A binder to this site on a phosphoesterase faces a mixed chemical problem: aromatic side chains lie among acidic, basic and neutral polar groups, and covering the rings risks depriving their neighbours of water. Every structure and binding effect described here was computed, not measured.

Target sequence: MKLLVLSDTHGYLANARDVLNRIGKYMNGVIHLGDHACDATDLQTEYPDLPFYIVRGNNDFGDKAPNKLMLTIHGKKLLLTHGHMQQVYWSYDTISYWAEQEGADAVLFGHTHSPVNDNKGRVMLFNPGSISLPRGVPQPTFGVLEIAQNGMFYGSIMEYIDSQTFLRKG

Starting antibody Fv, numbered sequentially along each chain: VH: QVQLQQSGPELVRPGASVKISCKASGYGLTDLYINWVKQRPGQGLEWIGWIYIKDGETKYNEKFKGKATLTVDKSSSTAFMQLSSLTSEDSAVYFCATVEVGALRYWGQGTTVTVSS VL: DIVMTQAAFSNPVTLGTSASISCRSSKSLVHSNGNDNLYWYLQRPGQSPQLLIYRASNRASGVPDRFSGSGSGTDFALRISRVEAEDVGVYYCGQVSNMTLTFGTGTKLELK

Here is the predicted structure of the unmutated complex.
Amino acid sequence: MKLLVLSDTHGYLANARDVLNRIGKYMNGVIHLGDHACDATDLQTEYPDLPFYIVRGNNDFGDKAPNKLMLTIHGKKLLLTHGHMQQVYWSYDTISYWAEQEGADAVLFGHTHSPVNDNKGRVMLFNPGSISLPRGVPQPTFGVLEIAQNGMFYGSIMEYIDSQTFLRKG
Amino acid sequence: QVQLQQSGPELVRPGASVKISCKASGYGLTDLYINWVKQRPGQGLEWIGWIYIKDGETKYNEKFKGKATLTVDKSSSTAFMQLSSLTSEDSAVYFCATVEVGALRYWGQGTTVTVSS
Amino acid sequence: DIVMTQAAFSNPVTLGTSASISCRSSKSLVHSNGNDNLYWYLQRPGQSPQLLIYRASNRASGVPDRFSGSGSGTDFALRISRVEAEDVGVYYCGQVSNMTLTFGTGTKLELK
Repeated sequence: MKLLVLSDTHGYLANARDVLNRIGKYMNGVIHLGDHACDATDLQTEYPDLPFYIVRGNNDFGDKAPNKLMLTIHGKKLLLTHGHMQQVYWSYDTISYWAEQEGADAVLFGHTHSPVNDNKGRVMLFNPGSISLPRGVPQPTFGVLEIAQNGMFYGSIMEYIDSQTFLRKG
Repeated sequence: QVQLQQSGPELVRPGASVKISCKASGYGLTDLYINWVKQRPGQGLEWIGWIYIKDGETKYNEKFKGKATLTVDKSSSTAFMQLSSLTSEDSAVYFCATVEVGALRYWGQGTTVTVSS
Repeated sequence: DIVMTQAAFSNPVTLGTSASISCRSSKSLVHSNGNDNLYWYLQRPGQSPQLLIYRASNRASGVPDRFSGSGSGTDFALRISRVEAEDVGVYYCGQVSNMTLTFGTGTKLELK
């Protein structure tokens, strides 16, 4: 099972649409980690054949999306959150302990606009970065998470290079 | 990605107050924690505190409580630090910087404050 | 309170050789995900500090690969292979805990 992981679109959807047009047919679903959840709702309308899993960010006041979601795929528990409530600008201490308490195998978060793919601890830390407004890296980014039927899972951070060049693994 | 522009140098008398500024430009500005750092001539770096642009939440190093007051104008993405009851010990360069996963990634150019009798 | 300690000066170094700068924390900085919340900054003469290394061993964007961070717990080092003239300045380690920051005392890198 392959999941496209997006975050922090902030109303700028051109890159996300380009990614979905190029590789969406190979995906089994889309995760959007907030800021803005309404961007994900717009994309869901445009790509109705894909299930969307949406959480709200710190700038999504009044949105109906939940603050967190737990997905179970091939026996693996994926905890989705934006990360602002776990203080991810400062460290990953709180989000790591929280995800362990929740029994997650991985926690997917955004907020920082900086990609993370870290499988060194008890819970995998995965942040796709921002497909719109990158921070700490030169290109917009997105994630691809693959969960094999045996429960092995692999995360990749992909650099987005404009619509006239190729996507590449960063 | 983010640029920080600080106000110009200040020459002030002992016992007075001074207010210096740090204007952020770029993107994602409301999510910034603006940190302030003091450096006396020939000395190291001291963390003063931070302010969160979105809501004005602050945190201070205990050493600087009562000395420094942090405020923000959200609409202009400008943070301010007021230093009160100035003494010669307050003569320093003051930097603003953004935090990103505990790191101070983007730094302003520094503001020199000189307290002279 | 966490105290970060550095020697005031490195041993003088010849251009093109390696240098190592040490930092000690008064408390362990170990994190459950295996990375310590320790950072390295360079301040060149007359300039603002510049981030070099975040979370003990990760190079910031644009930092040459001749800079590397190592260590864990209480003892950390920054290594500079093939020192260049532009590497002259003061090196600070720093830590974060409970949304507060503490800097080391700084180590001046000197050329022979």

The first design combined heavy-chain D to S at position 31 with light-chain N to D at position 37. The aspartate had hydrogen-bonded to target N58 and touched Y89 near D35; the asparagine had grazed target S91 and D93. The predicted effect was negative. Serine kept the N58 and Y89 contacts, but the new aspartate lay near target D93, suggesting repulsion.

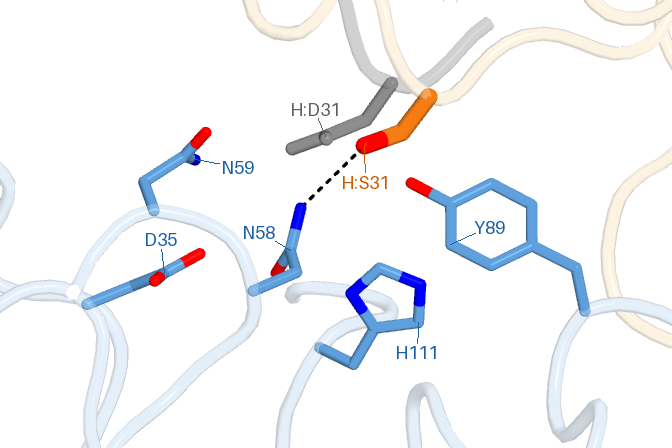
Heavy-chain D to S at position 31 (old side chain gray, new orange), with target D35, N58 and Y89 (blue). Throughout, dashed lines are the polar contacts of just the one model drawn; the description keeps to bonds found in a majority of the models.

Light-chain N to S at position 33 shortened a residue loosely touching target Y92, S96 and K120. Predicted binding was essentially unchanged. Serine's contacts were similarly faint, and the starting antibody remained the parent.

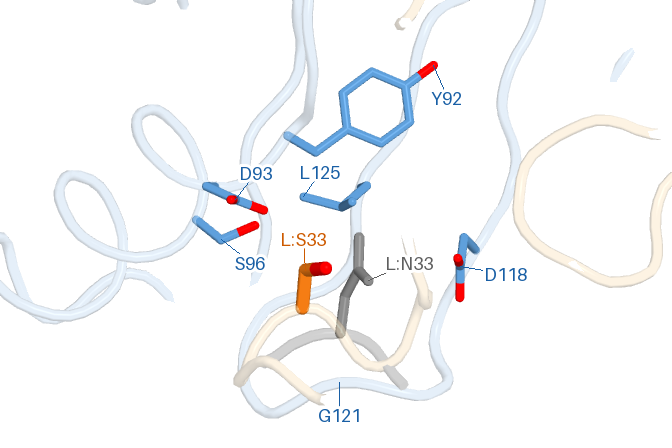
Light-chain N to S at position 33, with target Y92, D93 and S96.

Two light-chain substitutions followed: S to D at position 32, which had skimmed target S96, Y97 and E100, and R to K at position 55, which had rested against target Y92. The modelled interaction weakened. Lysine retained Y92 and aspartate only brushed target R122, while light-chain N35 lost its hydrogen bond to target K120, a possible cause.

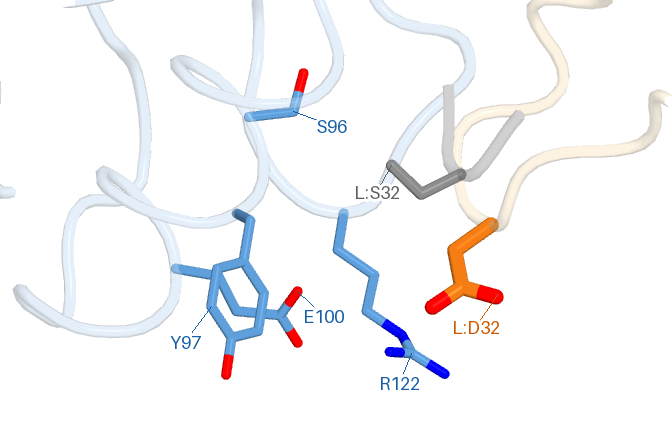
Light-chain S to D at position 32, with target Y97, E100 and R122.

Heavy-chain Y to L at position 33 replaced a CDR-H1 ring lying against target Y89 and W90. This was predicted to impair binding severely. No reliable pose emerged; leucine probably could not reproduce the broad aromatic contact.

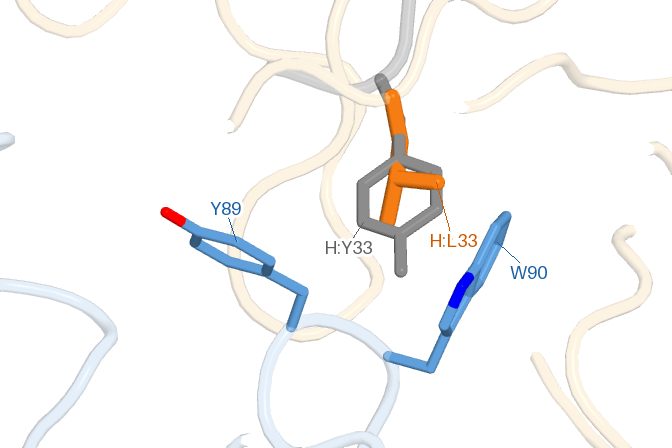
Heavy-chain Y to L at position 33, with target Y89 and W90.

Light-chain T to V at position 100 altered a CDR-L3 residue that just reached target W90. The predicted effect was neutral. Valine made no persistent contact, consistent with a peripheral position.

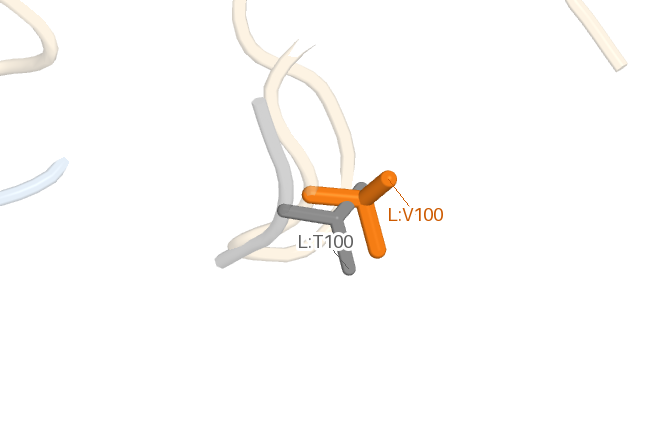
Light-chain T to V at position 100.

Heavy-chain L to D at position 32 was paired with light-chain H to K at position 31. The leucine had grazed target R135, and the histidine had hydrogen-bonded to target D93. The pair was predicted to improve binding, and this design became the parent. Aspartate formed a salt bridge with R135, and lysine another with D93. Charge complementarity likely explained the gain, although neither substitution was tested alone.

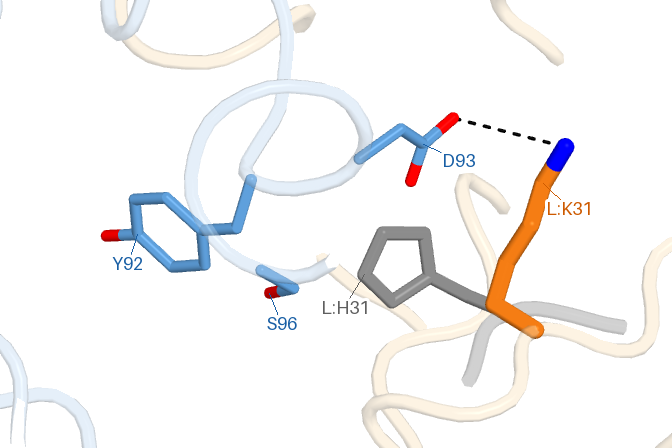
Light-chain H to K at position 31, with target Y92, D93 and S96.

The next design carried heavy-chain Y to F at position 27 and Y to D at position 33. The former tyrosine had contacted target H113 and L133, the latter Y89 and W90. It scored below the parent. Phenylalanine kept only L133, while aspartate hydrogen-bonded to W90 but lost Y89. Given the earlier leucine result, the missing ring at position 33 was the likelier cause.

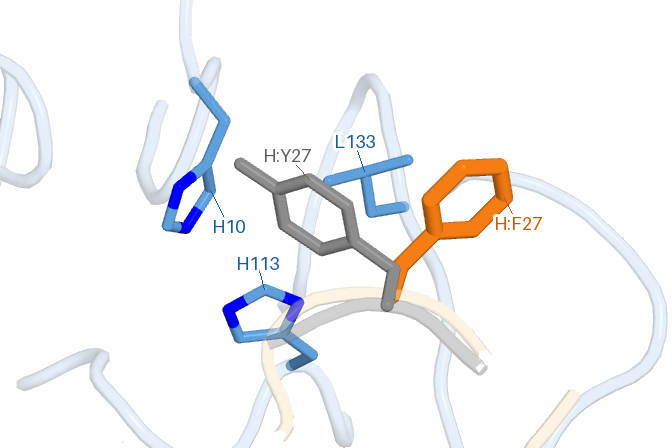
Heavy-chain Y to F at position 27, with target H113 and L133.

Light-chain N to R at position 37 replaced an amide that now hydrogen-bonded to target D93. The modelled interaction became much weaker. Arginine formed a salt bridge with D93, but light-chain K31 lost its own, suggesting that the two cations competed for one carboxylate.

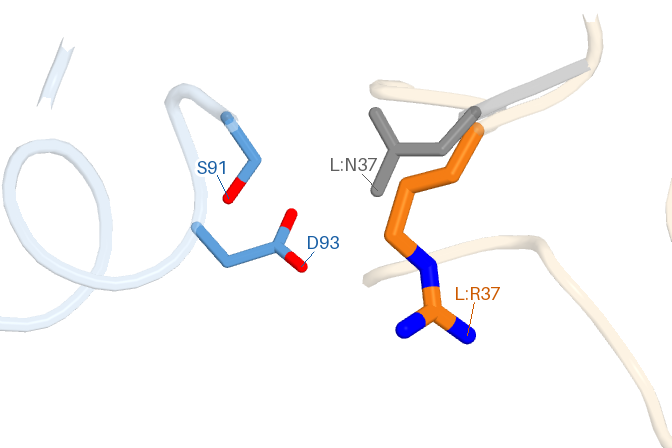
Light-chain N to R at position 37, with target S91 and D93.

Heavy-chain G to R at position 102 accompanied light-chain S to A at position 61. The CDR-H3 glycine had made backbone-to-backbone hydrogen bonds with target Y89 and W90; the serine had skimmed target G136 to P138. The predicted effect was strongly negative. The complex could not be modelled reliably, perhaps because arginine obstructed the close approach of the backbones.

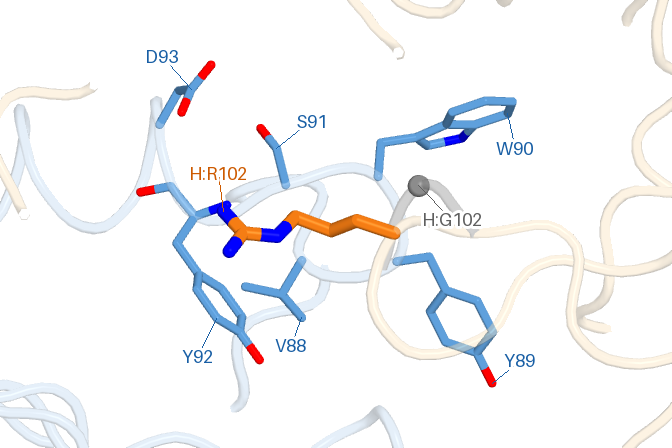
Heavy-chain G to R at position 102, overlaid on the parent's pose, with target Y89 and W90.

Light-chain N to S at position 37 put a shorter polar group in place of the amide bonded to target D93. This was expected to hurt binding. Serine held no steady contact, presumably lacking the reach.

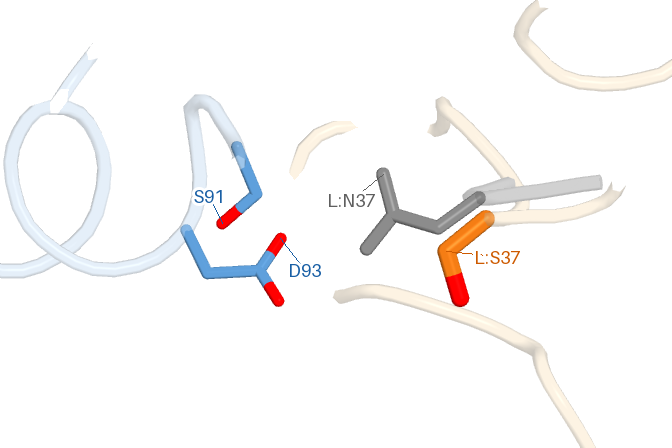
Light-chain N to S at position 37, with target S91 and D93.

Heavy-chain G to D at position 102 was combined with light-chain N to I at position 35. The glycine had paired with the target backbone at Y89 and W90; the asparagine had touched target Y92 and hydrogen-bonded to D118. The design scored far below the parent and gave no dependable pose. Similar results with oppositely charged replacements suggested a need for glycine's size or flexibility, though both designs carried a second substitution.

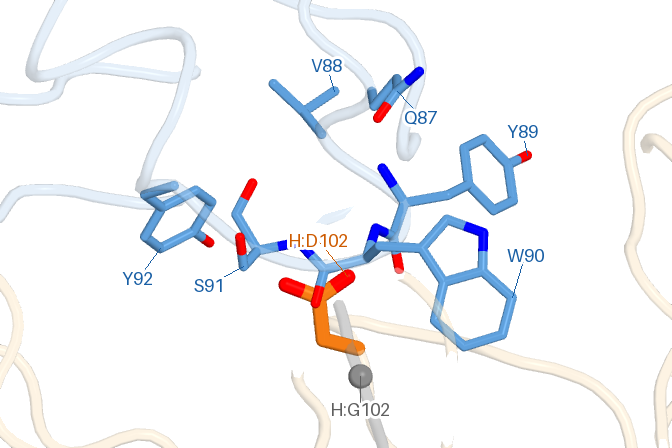
Heavy-chain G to D at position 102, overlaid on the parent's pose, with target Y89 and W90.

Heavy-chain D to G at position 31 removed a side chain that hydrogen-bonded to target N58 and touched H111 near D35. Predicted binding held level. Glycine merely grazed target Y89; relief of repulsion from D35 may have offset the lost contacts.

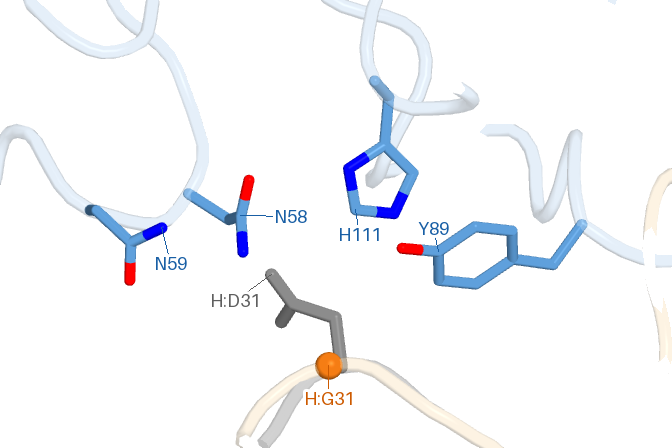
Heavy-chain D to G at position 31, with target N58, Y89 and H111.

Heavy-chain K to G at position 54 removed a CDR-H2 amine hydrogen-bonded to the backbone of target N58. The substitution was predicted to impair binding. Glycine made no lasting contact, so lysine's reach probably helped secure this loop.

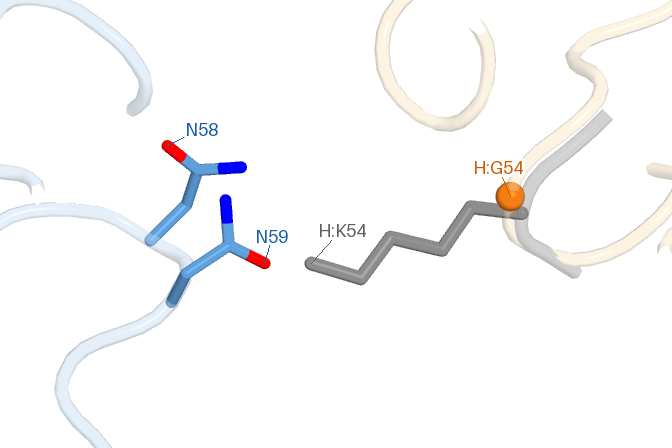
Heavy-chain K to G at position 54, with target N58 and N59.

Heavy-chain Y to L at position 27 came with light-chain Y to P at position 39. The first ring had lain against target H113 and L133, and the second had brushed W90. The design scored about level with the parent. Leucine just reached target R135, proline had no steady contact, and light-chain K31 lost its salt bridge. New contacts from light-chain S32 and N33 to target Y97, E100 and V123 may have compensated.

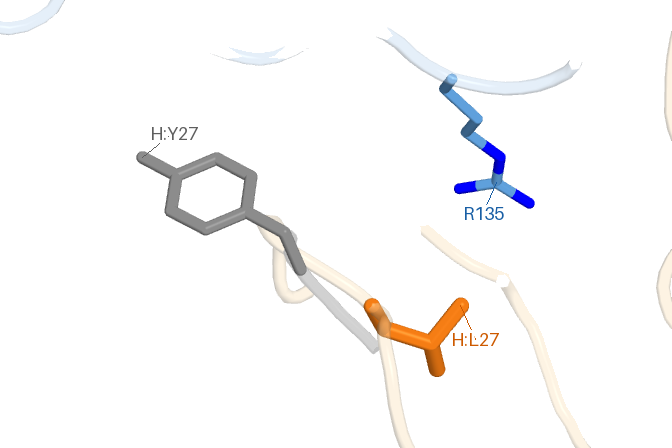
Heavy-chain Y to L at position 27, with the parent overlaid on the new pose beside target R135.

Heavy-chain Y to M at position 27 exchanged the same ring, against target H113 and L133, for a flexible thioether. The modelled interaction was about as strong as before. Methionine contacted target H113 and R135, suggesting that a ring was dispensable here.

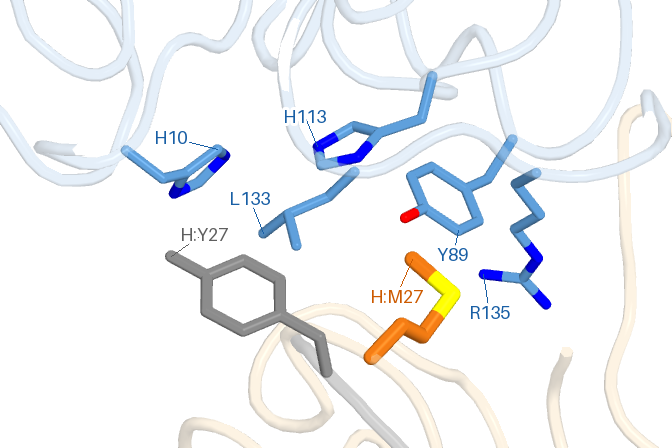
Heavy-chain Y to M at position 27, with target H113, L133 and R135.

Heavy-chain G to E at position 28 added a charge where there had been no stable contact. The predicted effect was negligible. Glutamate only brushed target H10 and formed no salt bridge, which may explain the indifference.

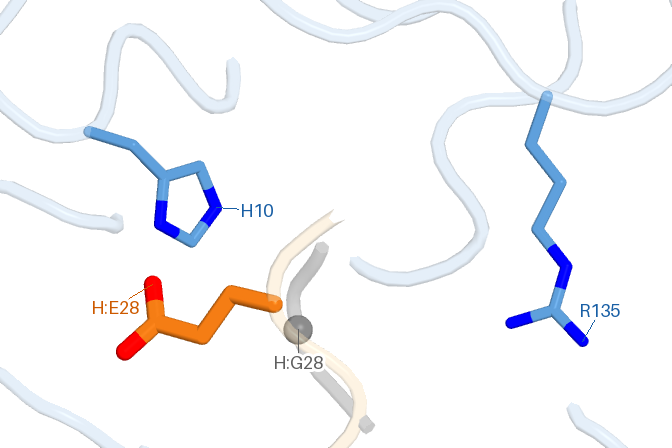
Heavy-chain G to E at position 28, with target H10 and R135.

Light-chain V to L at position 30 enlarged a CDR-L1 residue with no persistent target contact. It was expected to help binding and was kept. Leucine likewise made none, so direct contacts did not explain the gain. Light-chain N35 regained its hydrogen bond to target K120, possibly reflecting an adjustment of the loop.

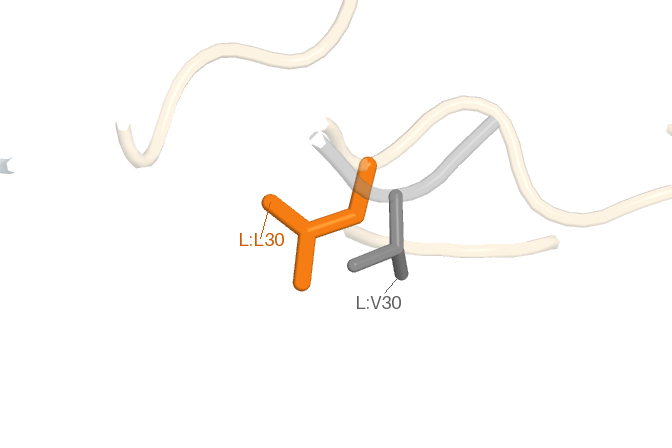
Light-chain V to L at position 30.

The best design thus carried heavy-chain L to D at position 32, light-chain H to K at position 31 and light-chain V to L at position 30. It scored far above the starting antibody, with a confidently modelled interface.

Its sequence: VH: QVQLQQSGPELVRPGASVKISCKASGYGLTDDYINWVKQRPGQGLEWIGWIYIKDGETKYNEKFKGKATLTVDKSSSTAFMQLSSLTSEDSAVYFCATVEVGALRYWGQGTTVTVSS VL: DIVMTQAAFSNPVTLGTSASISCRSSKSLLKSNGNDNLYWYLQRPGQSPQLLIYRASNRASGVPDRFSGSGSGTDFALRISRVEAEDVGVYYCGQVSNMTLTFGTGTKLELK

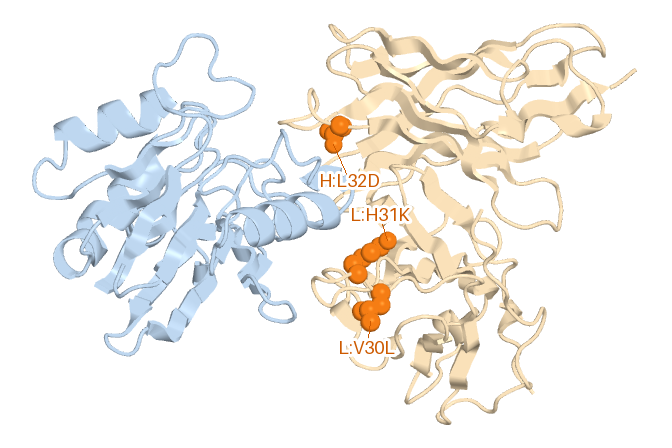
The final complex, with the target pale blue, the binder pale orange and substituted side chains as orange spheres.

Overall, the predictions favored an interface centred on target Y89 and W90. These were met by an aromatic ring at heavy-chain position 33 and by the backbone of heavy-chain V101 and G102, while heavy-chain W50 and V99 and light-chain V96, M99 and L101 gave W90 nonpolar surroundings. Around this core, they favored an acid at heavy-chain position 32 facing target R135, together with lysine at light-chain position 31 facing target D93. Also preferred were a neutral amide at light-chain position 37, lysine at heavy-chain position 54 reaching target N58 or N59, and leucine at light-chain position 30.

Heavy-chain positions 27, 28 and 31 and light-chain positions 33 and 100 each tolerated some change without predicted gain. The predictions argued against removing the heavy-chain Y33 ring or K54 side chain, against shortening or charging light-chain N37 and, on the evidence of paired substitutions, against replacing heavy-chain G102.